# Interface Mutations in a Nanobody Designed Against FixU

The target was the bacterial protein FixU.

Target sequence: MKAMIRRSGVGLSIYMSKKDVEEPVVAVENEDLWGGFILVRNGWLLGLPDLPQGTRLPITVEAMKQPDQD

Starting nanobody, numbered sequentially along the chain: EVQLVESGGGLVQPGRSLTLSCAASGFTFSDYSMTWYRQAPGKQRELVAFIEDDLALIADSVKGRFTISRDNAKNSIYLQMNSLRPEDTALYYCAATKDRGDVGESSIKYWGQGTQVTVSS

Predicted structure:
């Protein structure tokens, strides 16, 4: 899914323009974000692309929500 | 019969530690992602920690103080809570889901009944 990652106050948030929704990021796997998972307040676990350390925010990326397991 | 049973809650002074346990039965434990949630009075339930296989995530609000671990041989997860603060006072729930991309409340398949943690001087 396309999502904008941006600094909001003292933390990070994710904005999804298709849904006009912004949710805080509540946990990160990697402190530099890239190549790791983030956990959104709504419960979404999203994989981030492997971008360089120090990539400036805000940025719109393709975040990967894993498919459901049957 | 599926059960998730939390234990380890109690009344503690600020700055102290507690370890919460959640024992699971009735399902193939290793196939599920496990989550700790908490709900303070008058607040929405919030995600505290998540564990699936080798991936452990801790909510930023408790990062550096809380850790999560998993013992598949005992069908259990644990939440180690250090440097407890009054704002950590809540009912703590263990939760399980097979949804790999959404661990929010609507995706939880099994809930425990909760264990109360109260941090007060």
């Amino acid at each position: 899914m396309k999502a904008m990652i941006r600094r909001s106050g003292v933390g990070l948030s994710i904005y999804m323009s298709k849904k006009d929704v912004e949710e805080p990021v509540v946990a990160v796997e990697n402190e530099d974000l890239w190549g790791g998972f983030i956990l959104v307040r709504n419960g979404w676990l999203l994989g981030l692309p492997d971008l360089p350390q120090g990539t400036r925010l805000p940025i719109t990326v393709e975040a990967m929500k894993q498919p459901d397991q049957d | 019969e599926v059960q998730l049973v939390e234990s380890g809650g109690g009344l503690v002074q600020p700055g102290r530690s507690l370890t919460l346990s959640c024992a699971a039965s009735g399902f193939t434990f290793s196939d599920y992602s496990m989550t700790w949630y908490r709900q303070a009075p008058g607040k929405q339930r919030e995600l505290v920690a998540f564990i699936e296989d080798d991936l452990a995530l801790i909510a930023d609000s408790v990062k550096g103080r809380f850790t999560i671990s998993r013992d598949n041989a005992k069908n259990s997860i644990y939440l180690q809570m250090n440097s407890l603060r009054p704002e950590d006072t809540a009912l703590y729930y263990c939760a399980a889901t097979k949804d790999r991309g959404d661990v929010g409340e609507s995706s939880i398949k099994y809930w425990g009944q909760g264990t109360q943690v109260t941090v007060s001087s």

All structures were modelled rather than measured, so every effect on binding is a prediction.

## 1. Phe50→Tyr + Asp99→Asn

On this prediction, Phe50→Tyr + Asp99→Asn would make binding stronger than in the starting design. In the binder's CDR2 loop, either ring at position 50 lay against target Leu45. In CDR3, Asp99 had sat near the similarly charged target Asp68, whereas neutral Asn99 packed against it. Relief of repulsion was a plausible explanation, although neither mutation was tested alone. This candidate became the reference, the design on which further mutations were made and judged.

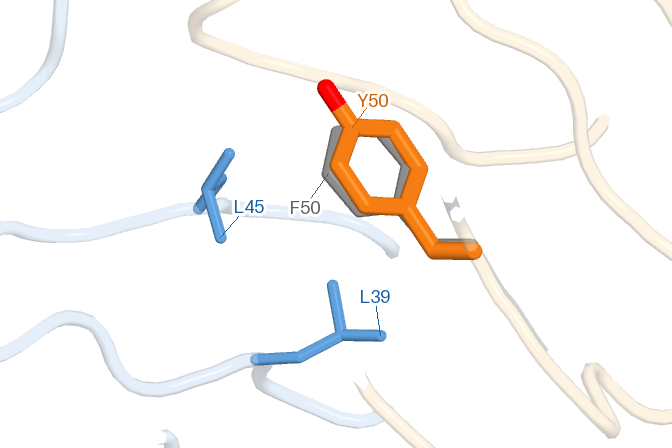
Phe50→Tyr is shown with the old side chain gray, the new one orange, and target Leu39 and Leu45 blue. In every panel, a dashed line is a polar contact in that particular model; the text counts only contacts that most of the models share.

## 2. Leu55→Gly + Gly104→Arg

Once Leu55→Gly + Gly104→Arg was in the sequence, predicted affinity was far lower. Leu55 in CDR2 had covered target Glu29, Phe37 and Leu45, while Gly104 in CDR3 had grazed target Asn42 and Gly43. The candidate could not be placed reliably on FixU, perhaps because it lost hydrophobic packing or because arginine needed too much room.

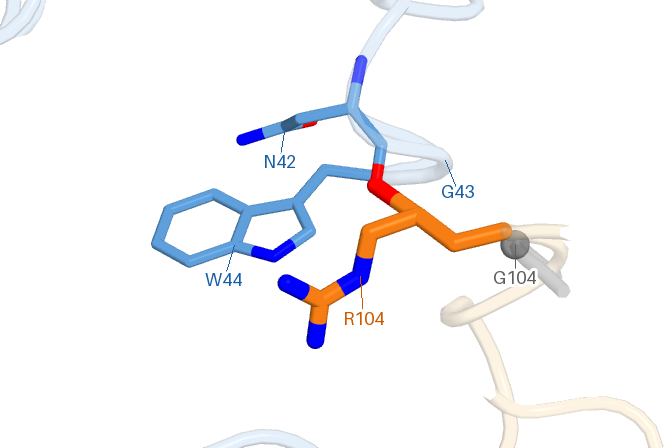
Gly104→Arg is shown beside target Asn42, Gly43 and Trp44.

## 3. Ile58→Tyr + Asp102→Ser

In short, Ile58→Tyr + Asp102→Ser likely left binding unchanged. In CDR2, Ile58 had only brushed target Val26 and Ala27, whereas Tyr58 formed a backbone hydrogen bond with target Val28. In CDR3, Asp102 had rested on target Trp44; Ser102 instead met target Asn42 and hydrogen-bonded to the backbone of target Arg41. The pose shifted, and framework Asp60 lost its backbone bond to target Val26. Gains and losses appeared to cancel, and the reference was kept.

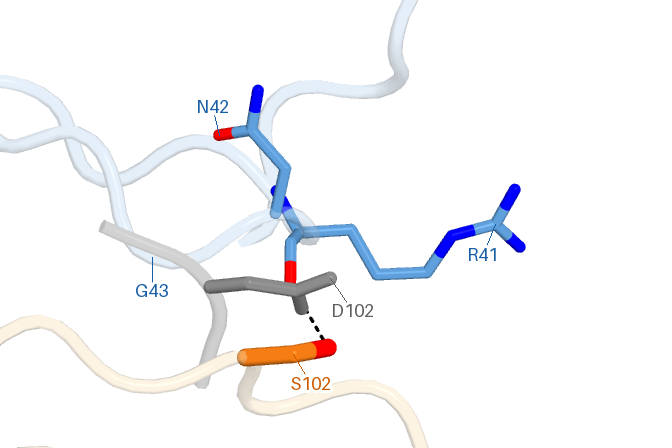
Asp102→Ser is shown near target Arg41, Asn42 and Gly43, with the old binder laid onto the new pose.

## 4. Asp102→Leu + Gly104→Leu

As modelled, Asp102→Leu + Gly104→Leu would make binding much weaker. Both leucines entered the stretch of CDR3 that had faced target Asn42, Gly43 and Trp44. No dependable pose emerged, so crowding or a changed loop shape could only be conjectured.

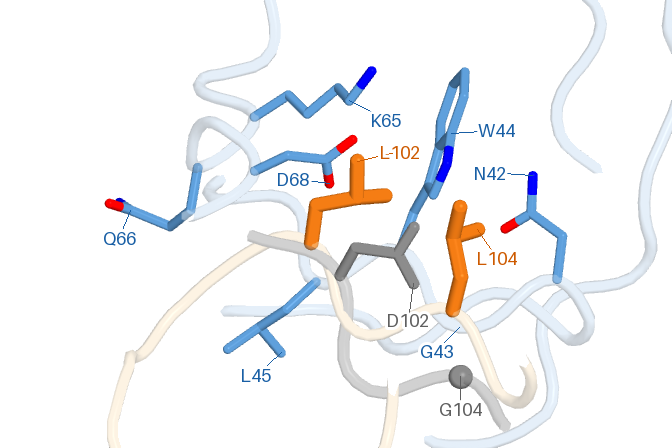
Asp102→Leu + Gly104→Leu is shown with target residues including Asn42, Gly43 and Trp44.

## 5. Asp102→Thr + Val103→Ser

With Asp102→Thr + Val103→Ser in place, computed affinity was far lower. In the reference, Asp102 touched target Trp44, and Val103 both packed against target Gly43 and bonded to its backbone. The new complex was too uncertain to interpret. Valine favors an extended backbone, so serine may have supported that pairing less well.

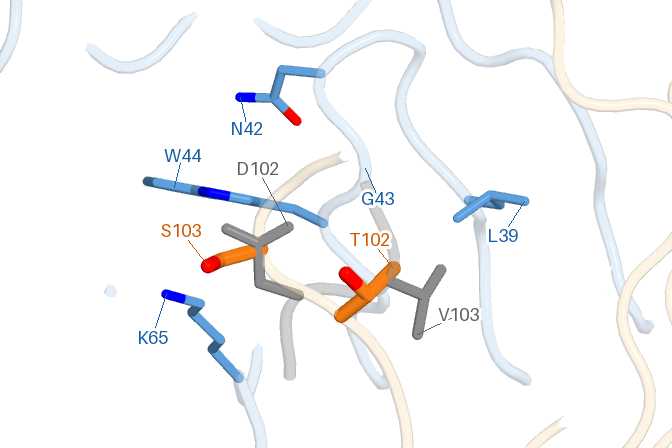
Asp102→Thr + Val103→Ser is shown near target Leu39, Gly43 and Trp44, with the candidate laid onto the reference pose.

## 6. Tyr50→Phe + Gly101→Ser

For Tyr50→Phe + Gly101→Ser, the prediction was worse binding. Phe50 still met target Leu45. Ser101 in CDR3 kept glycine's backbone bond to that leucine, and added packing against target Lys65 and Gln66 and a hydrogen bond to the latter's backbone. These contacts did not explain the decline.

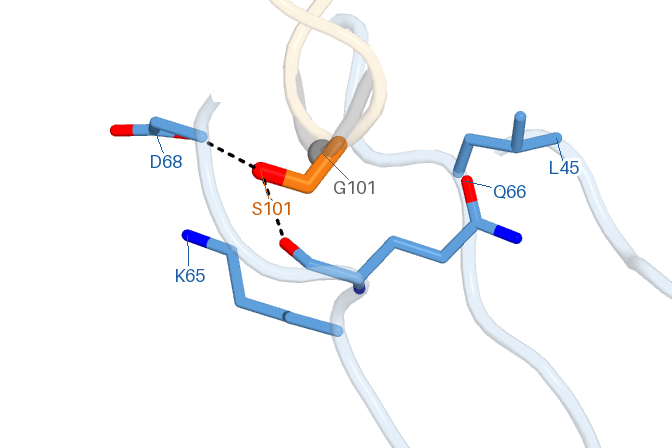
Gly101→Ser is shown among target Leu45, Lys65, Gln66 and Asp68.

## 7. Glu52→Arg + Asn99→Ser

On this prediction, Glu52→Arg + Asn99→Ser would strengthen binding. Glu52 in CDR2 had lacked a consistent partner, but the longer Arg52 hydrogen-bonded to target Gln66. Ser99 replaced packing against target Asp68 with a hydrogen bond. Further bonds linked binder Lys63 to the backbone of target Val28, and the backbone of binder Arg100 to target Asp68. This wider polar network probably contributed, and both mutations entered the reference.

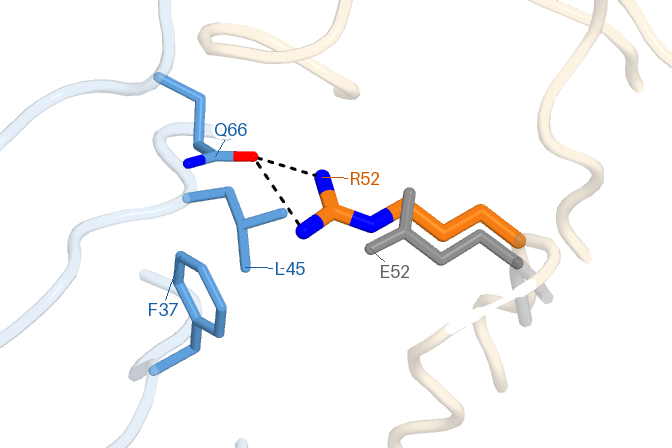
Glu52→Arg is shown with target Phe37, Leu45 and Gln66.

## 8. Leu57→Thr + Asp102→Leu

Once Leu57→Thr + Asp102→Leu was introduced, expected affinity fell sharply. Leu57 in CDR2 had lain against target Glu29 and Leu39, and Asp102 against target Trp44. The model gave no trustworthy arrangement. Threonine offered less nonpolar surface, but Leu102 had also featured in candidate 4, so either could have been responsible.

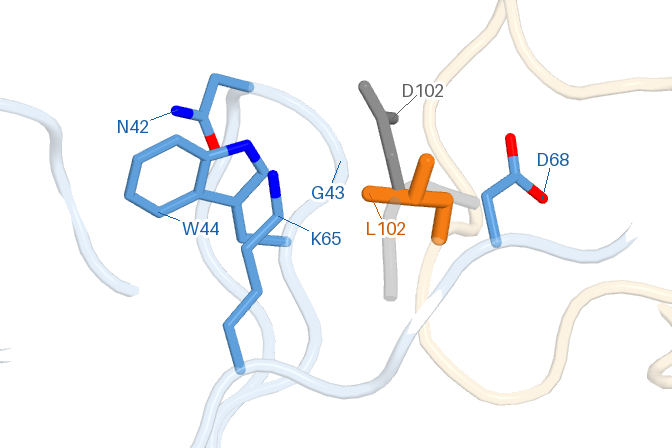
Asp102→Leu is shown near target Asn42, Trp44 and Lys65.

## 9. Val103→Trp + Gly104→Ala

In brief, Val103→Trp + Gly104→Ala was predicted to bind worse. Trp103 retained the backbone bond to target Gly43 and spread over target Val26, Leu39 and Arg41, while Ala104 remained as peripheral as glycine. However, binder Arg100 lost its bond to target Asp68, and Asp102 left target Trp44. The added bulk may have gained local contact at the expense of the neighboring loop.

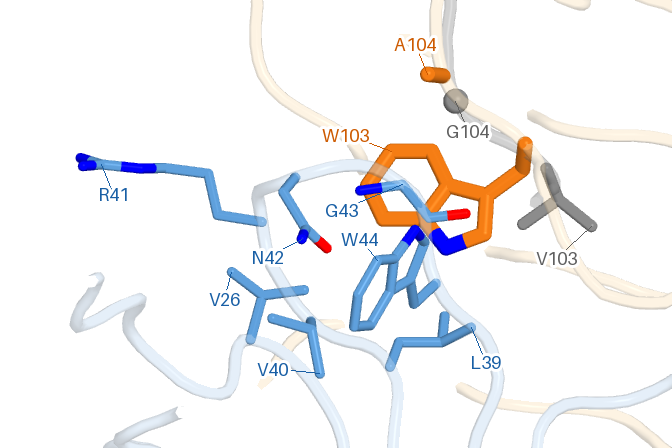
Val103→Trp + Gly104→Ala is shown with target Val26, Leu39, Arg41 and Gly43.

## 10. Tyr50→Met + Ser99→Asn

According to the model, Tyr50→Met + Ser99→Asn would make binding stronger. Met50 took over the contact with target Leu45, and Asn99 packed against target Asp68 where serine had hydrogen-bonded. Binder Arg100 and Val103 gained packing against target Gln66 and Gly43, respectively. Meanwhile, binder Leu55 left target Leu45, and the bonds acquired by Lys63 and Arg100 in candidate 7 disappeared.

Flexible methionine may have fitted the hydrophobic surface better than a ring, although this mixed exchange gave no clear cause. The candidate became the reference.

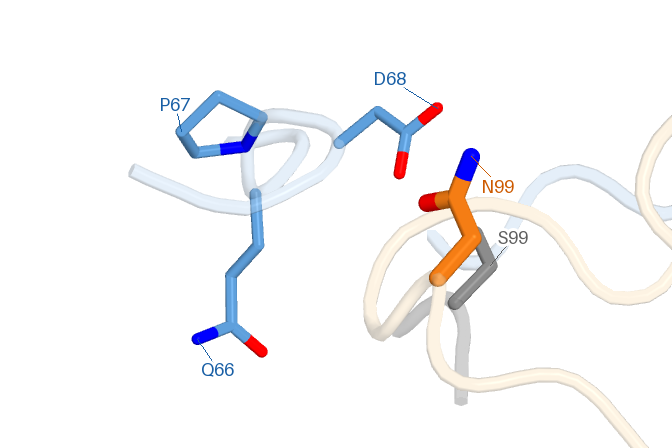
Ser99→Asn is shown beside target Gln66, Pro67 and Asp68.

## 11. Leu55→Thr + Asp102→Lys

With Leu55→Thr + Asp102→Lys in the sequence, predicted affinity was much lower. Leu55 had contacted target Glu29 and Phe37, and Asp102 target Trp44, but their replacements could not be located with confidence. Reduced hydrophobic contact and a positive charge near target Lys65 were both possible causes.

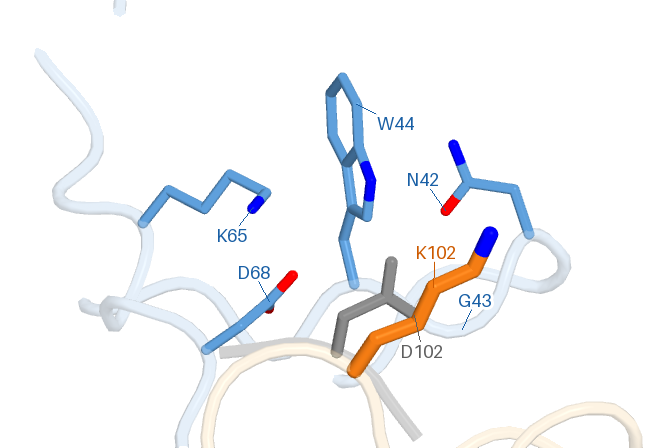
Asp102→Lys is shown with target Trp44, Lys65 and Asp68.

## 12. Arg100→His + Asp102→Phe

The computed verdict on Arg100→His + Asp102→Phe was far worse binding. Arg100 had leaned on target Gln66, whereas His100 hydrogen-bonded to target Gln69. Phe102 kept the contact with target Trp44 and also reached Gly43. Although binder Lys63 and Asn99 gained hydrogen bonds, Arg52 lost its bond to target Gln66. Disengagement from that glutamine may have mattered, as may the loss of the aspartate.

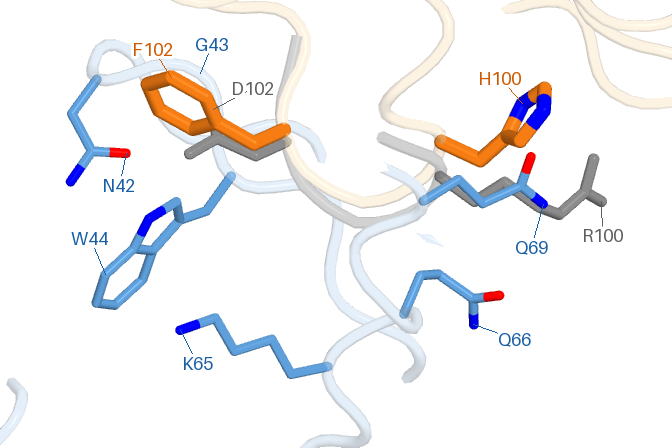
Arg100→His + Asp102→Phe is shown near target Gly43, Trp44, Gln66 and Gln69.

## 13. Asn99→Asp + Asp102→Glu

On this prediction, Asn99→Asp + Asp102→Glu would weaken binding. Glu102 stayed against target Trp44 and added a salt bridge to target Lys65. Asp99 still touched target Asp68 but restored the pairing of like charges. Consistent with candidate 1, that repulsion may have outweighed the new bridge.

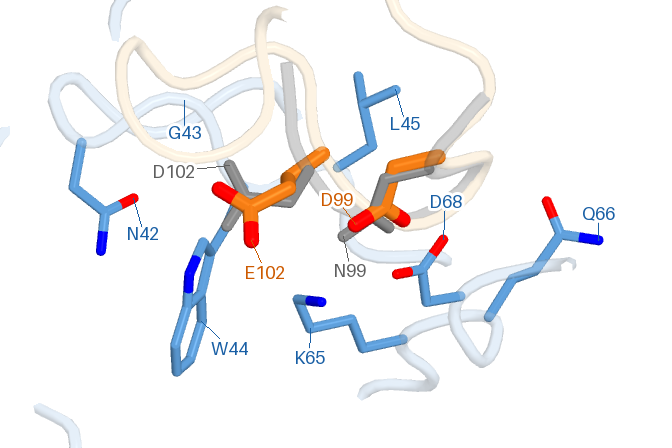
Asn99→Asp + Asp102→Glu is shown with target Trp44, Lys65 and Asp68.

## 14. Leu57→Ile + Lys98→Arg

Once Leu57→Ile + Lys98→Arg was present, modelled affinity was far lower. Leu57 had rested against target Glu29, while Lys98 in CDR3 had no stable partner on FixU. Both mutations were conservative, yet no credible pose remained. The earlier contacts did not explain so large an effect, though isoleucine's branching near the backbone may have fitted poorly.

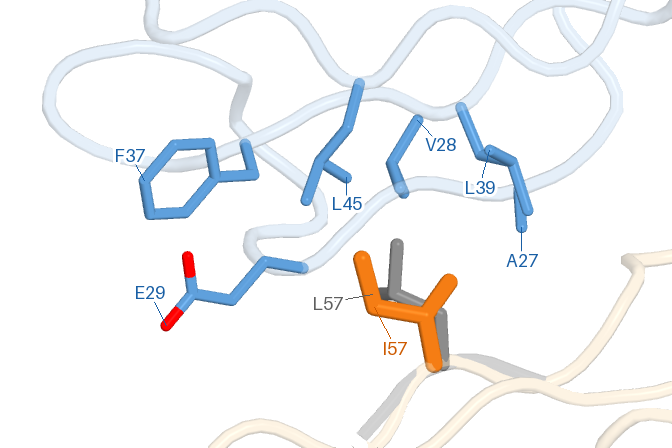
Leu57→Ile is shown among target Glu29, Phe37 and Leu39.

## 15. Arg52→Gln + Gly101→Pro

In short, Arg52→Gln + Gly101→Pro was expected to bind much worse. Gln52 preserved the hydrogen bond to target Gln66. Pro101 kept the backbone bond to target Leu45 and pressed against target Lys65, Gln66 and Asp68, while binder Asn99 and Arg100 lost their packing there. The rigid proline may have displaced its neighbors, although the lost charge at position 52 could also have counted.

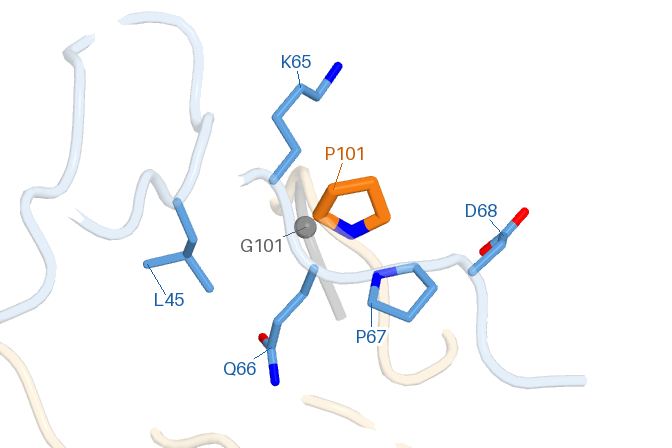
Gly101→Pro is shown beside target Leu45, Lys65, Gln66 and Asp68.

## 16. Gly101→Asp + Gly104→Pro

As computed, Gly101→Asp + Gly104→Pro would make binding far weaker. Gly101 had paired with the backbone of target Leu45, and Gly104 had skimmed target Asn42 and Gly43. The candidate's placement was unresolved. Aspartate may have been repelled by target Asp68, or the loop may have needed conformations that glycine readily allows.

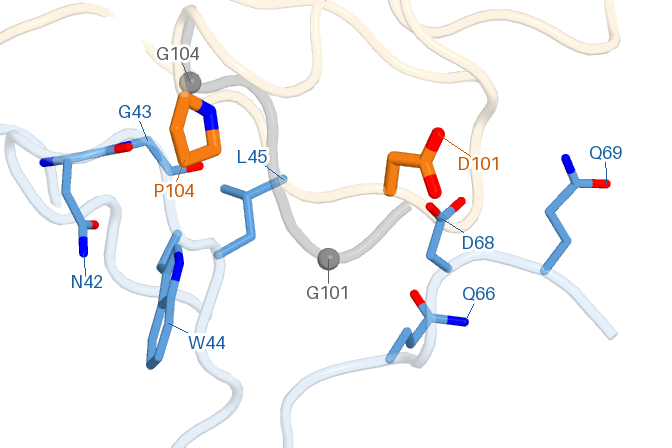
Gly101→Asp + Gly104→Pro is shown near target Gly43, Leu45 and Asp68, with the candidate laid onto the reference pose.

## What the predictions favored at FixU

Candidate 10 ranked highest, with far better predicted binding than the start and a confidently modelled interface. Its net mutations were Phe50→Met + Glu52→Arg + Asp99→Asn.

Final sequence: EVQLVESGGGLVQPGRSLTLSCAASGFTFSDYSMTWYRQAPGKQRELVAMIRDDLALIADSVKGRFTISRDNAKNSIYLQMNSLRPEDTALYYCAATKNRGDVGESSIKYWGQGTQVTVSS

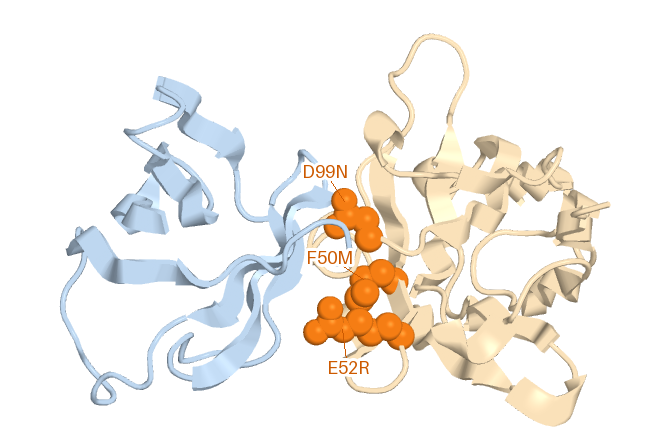
The final complex is shown with FixU pale blue, the nanobody pale orange, and side chains that differ from the start as orange spheres.

The predictions favored aliphatic side chains over the target's strands and an adjoining loop: binder Leu47 on target Leu39, Met50 on Leu45, Leu55 on Phe37 and Glu29, and Leu57 on Glu29. Backbone hydrogen bonds joined binder Asp60, Gly101 and Val103 to target Val26, Leu45 and Gly43, respectively. Among polar positions, the favored design placed binder Lys63 in a salt bridge with target Glu31, Arg52 and Arg100 at target Gln66, neutral Asn99 beside target Asp68, and Asp102 against target Trp44.

The predictions disfavored a negative charge at binder position 99, replacement of Leu55 or Leu57, larger residues in place of Gly101, Val103 or Gly104, and hydrophobic or positive side chains at position 102. Because mutations came in pairs, each preference remained an inference. Overall, the models favored a compact CDR3 that kept its existing contacts over one that added contacts through bulk.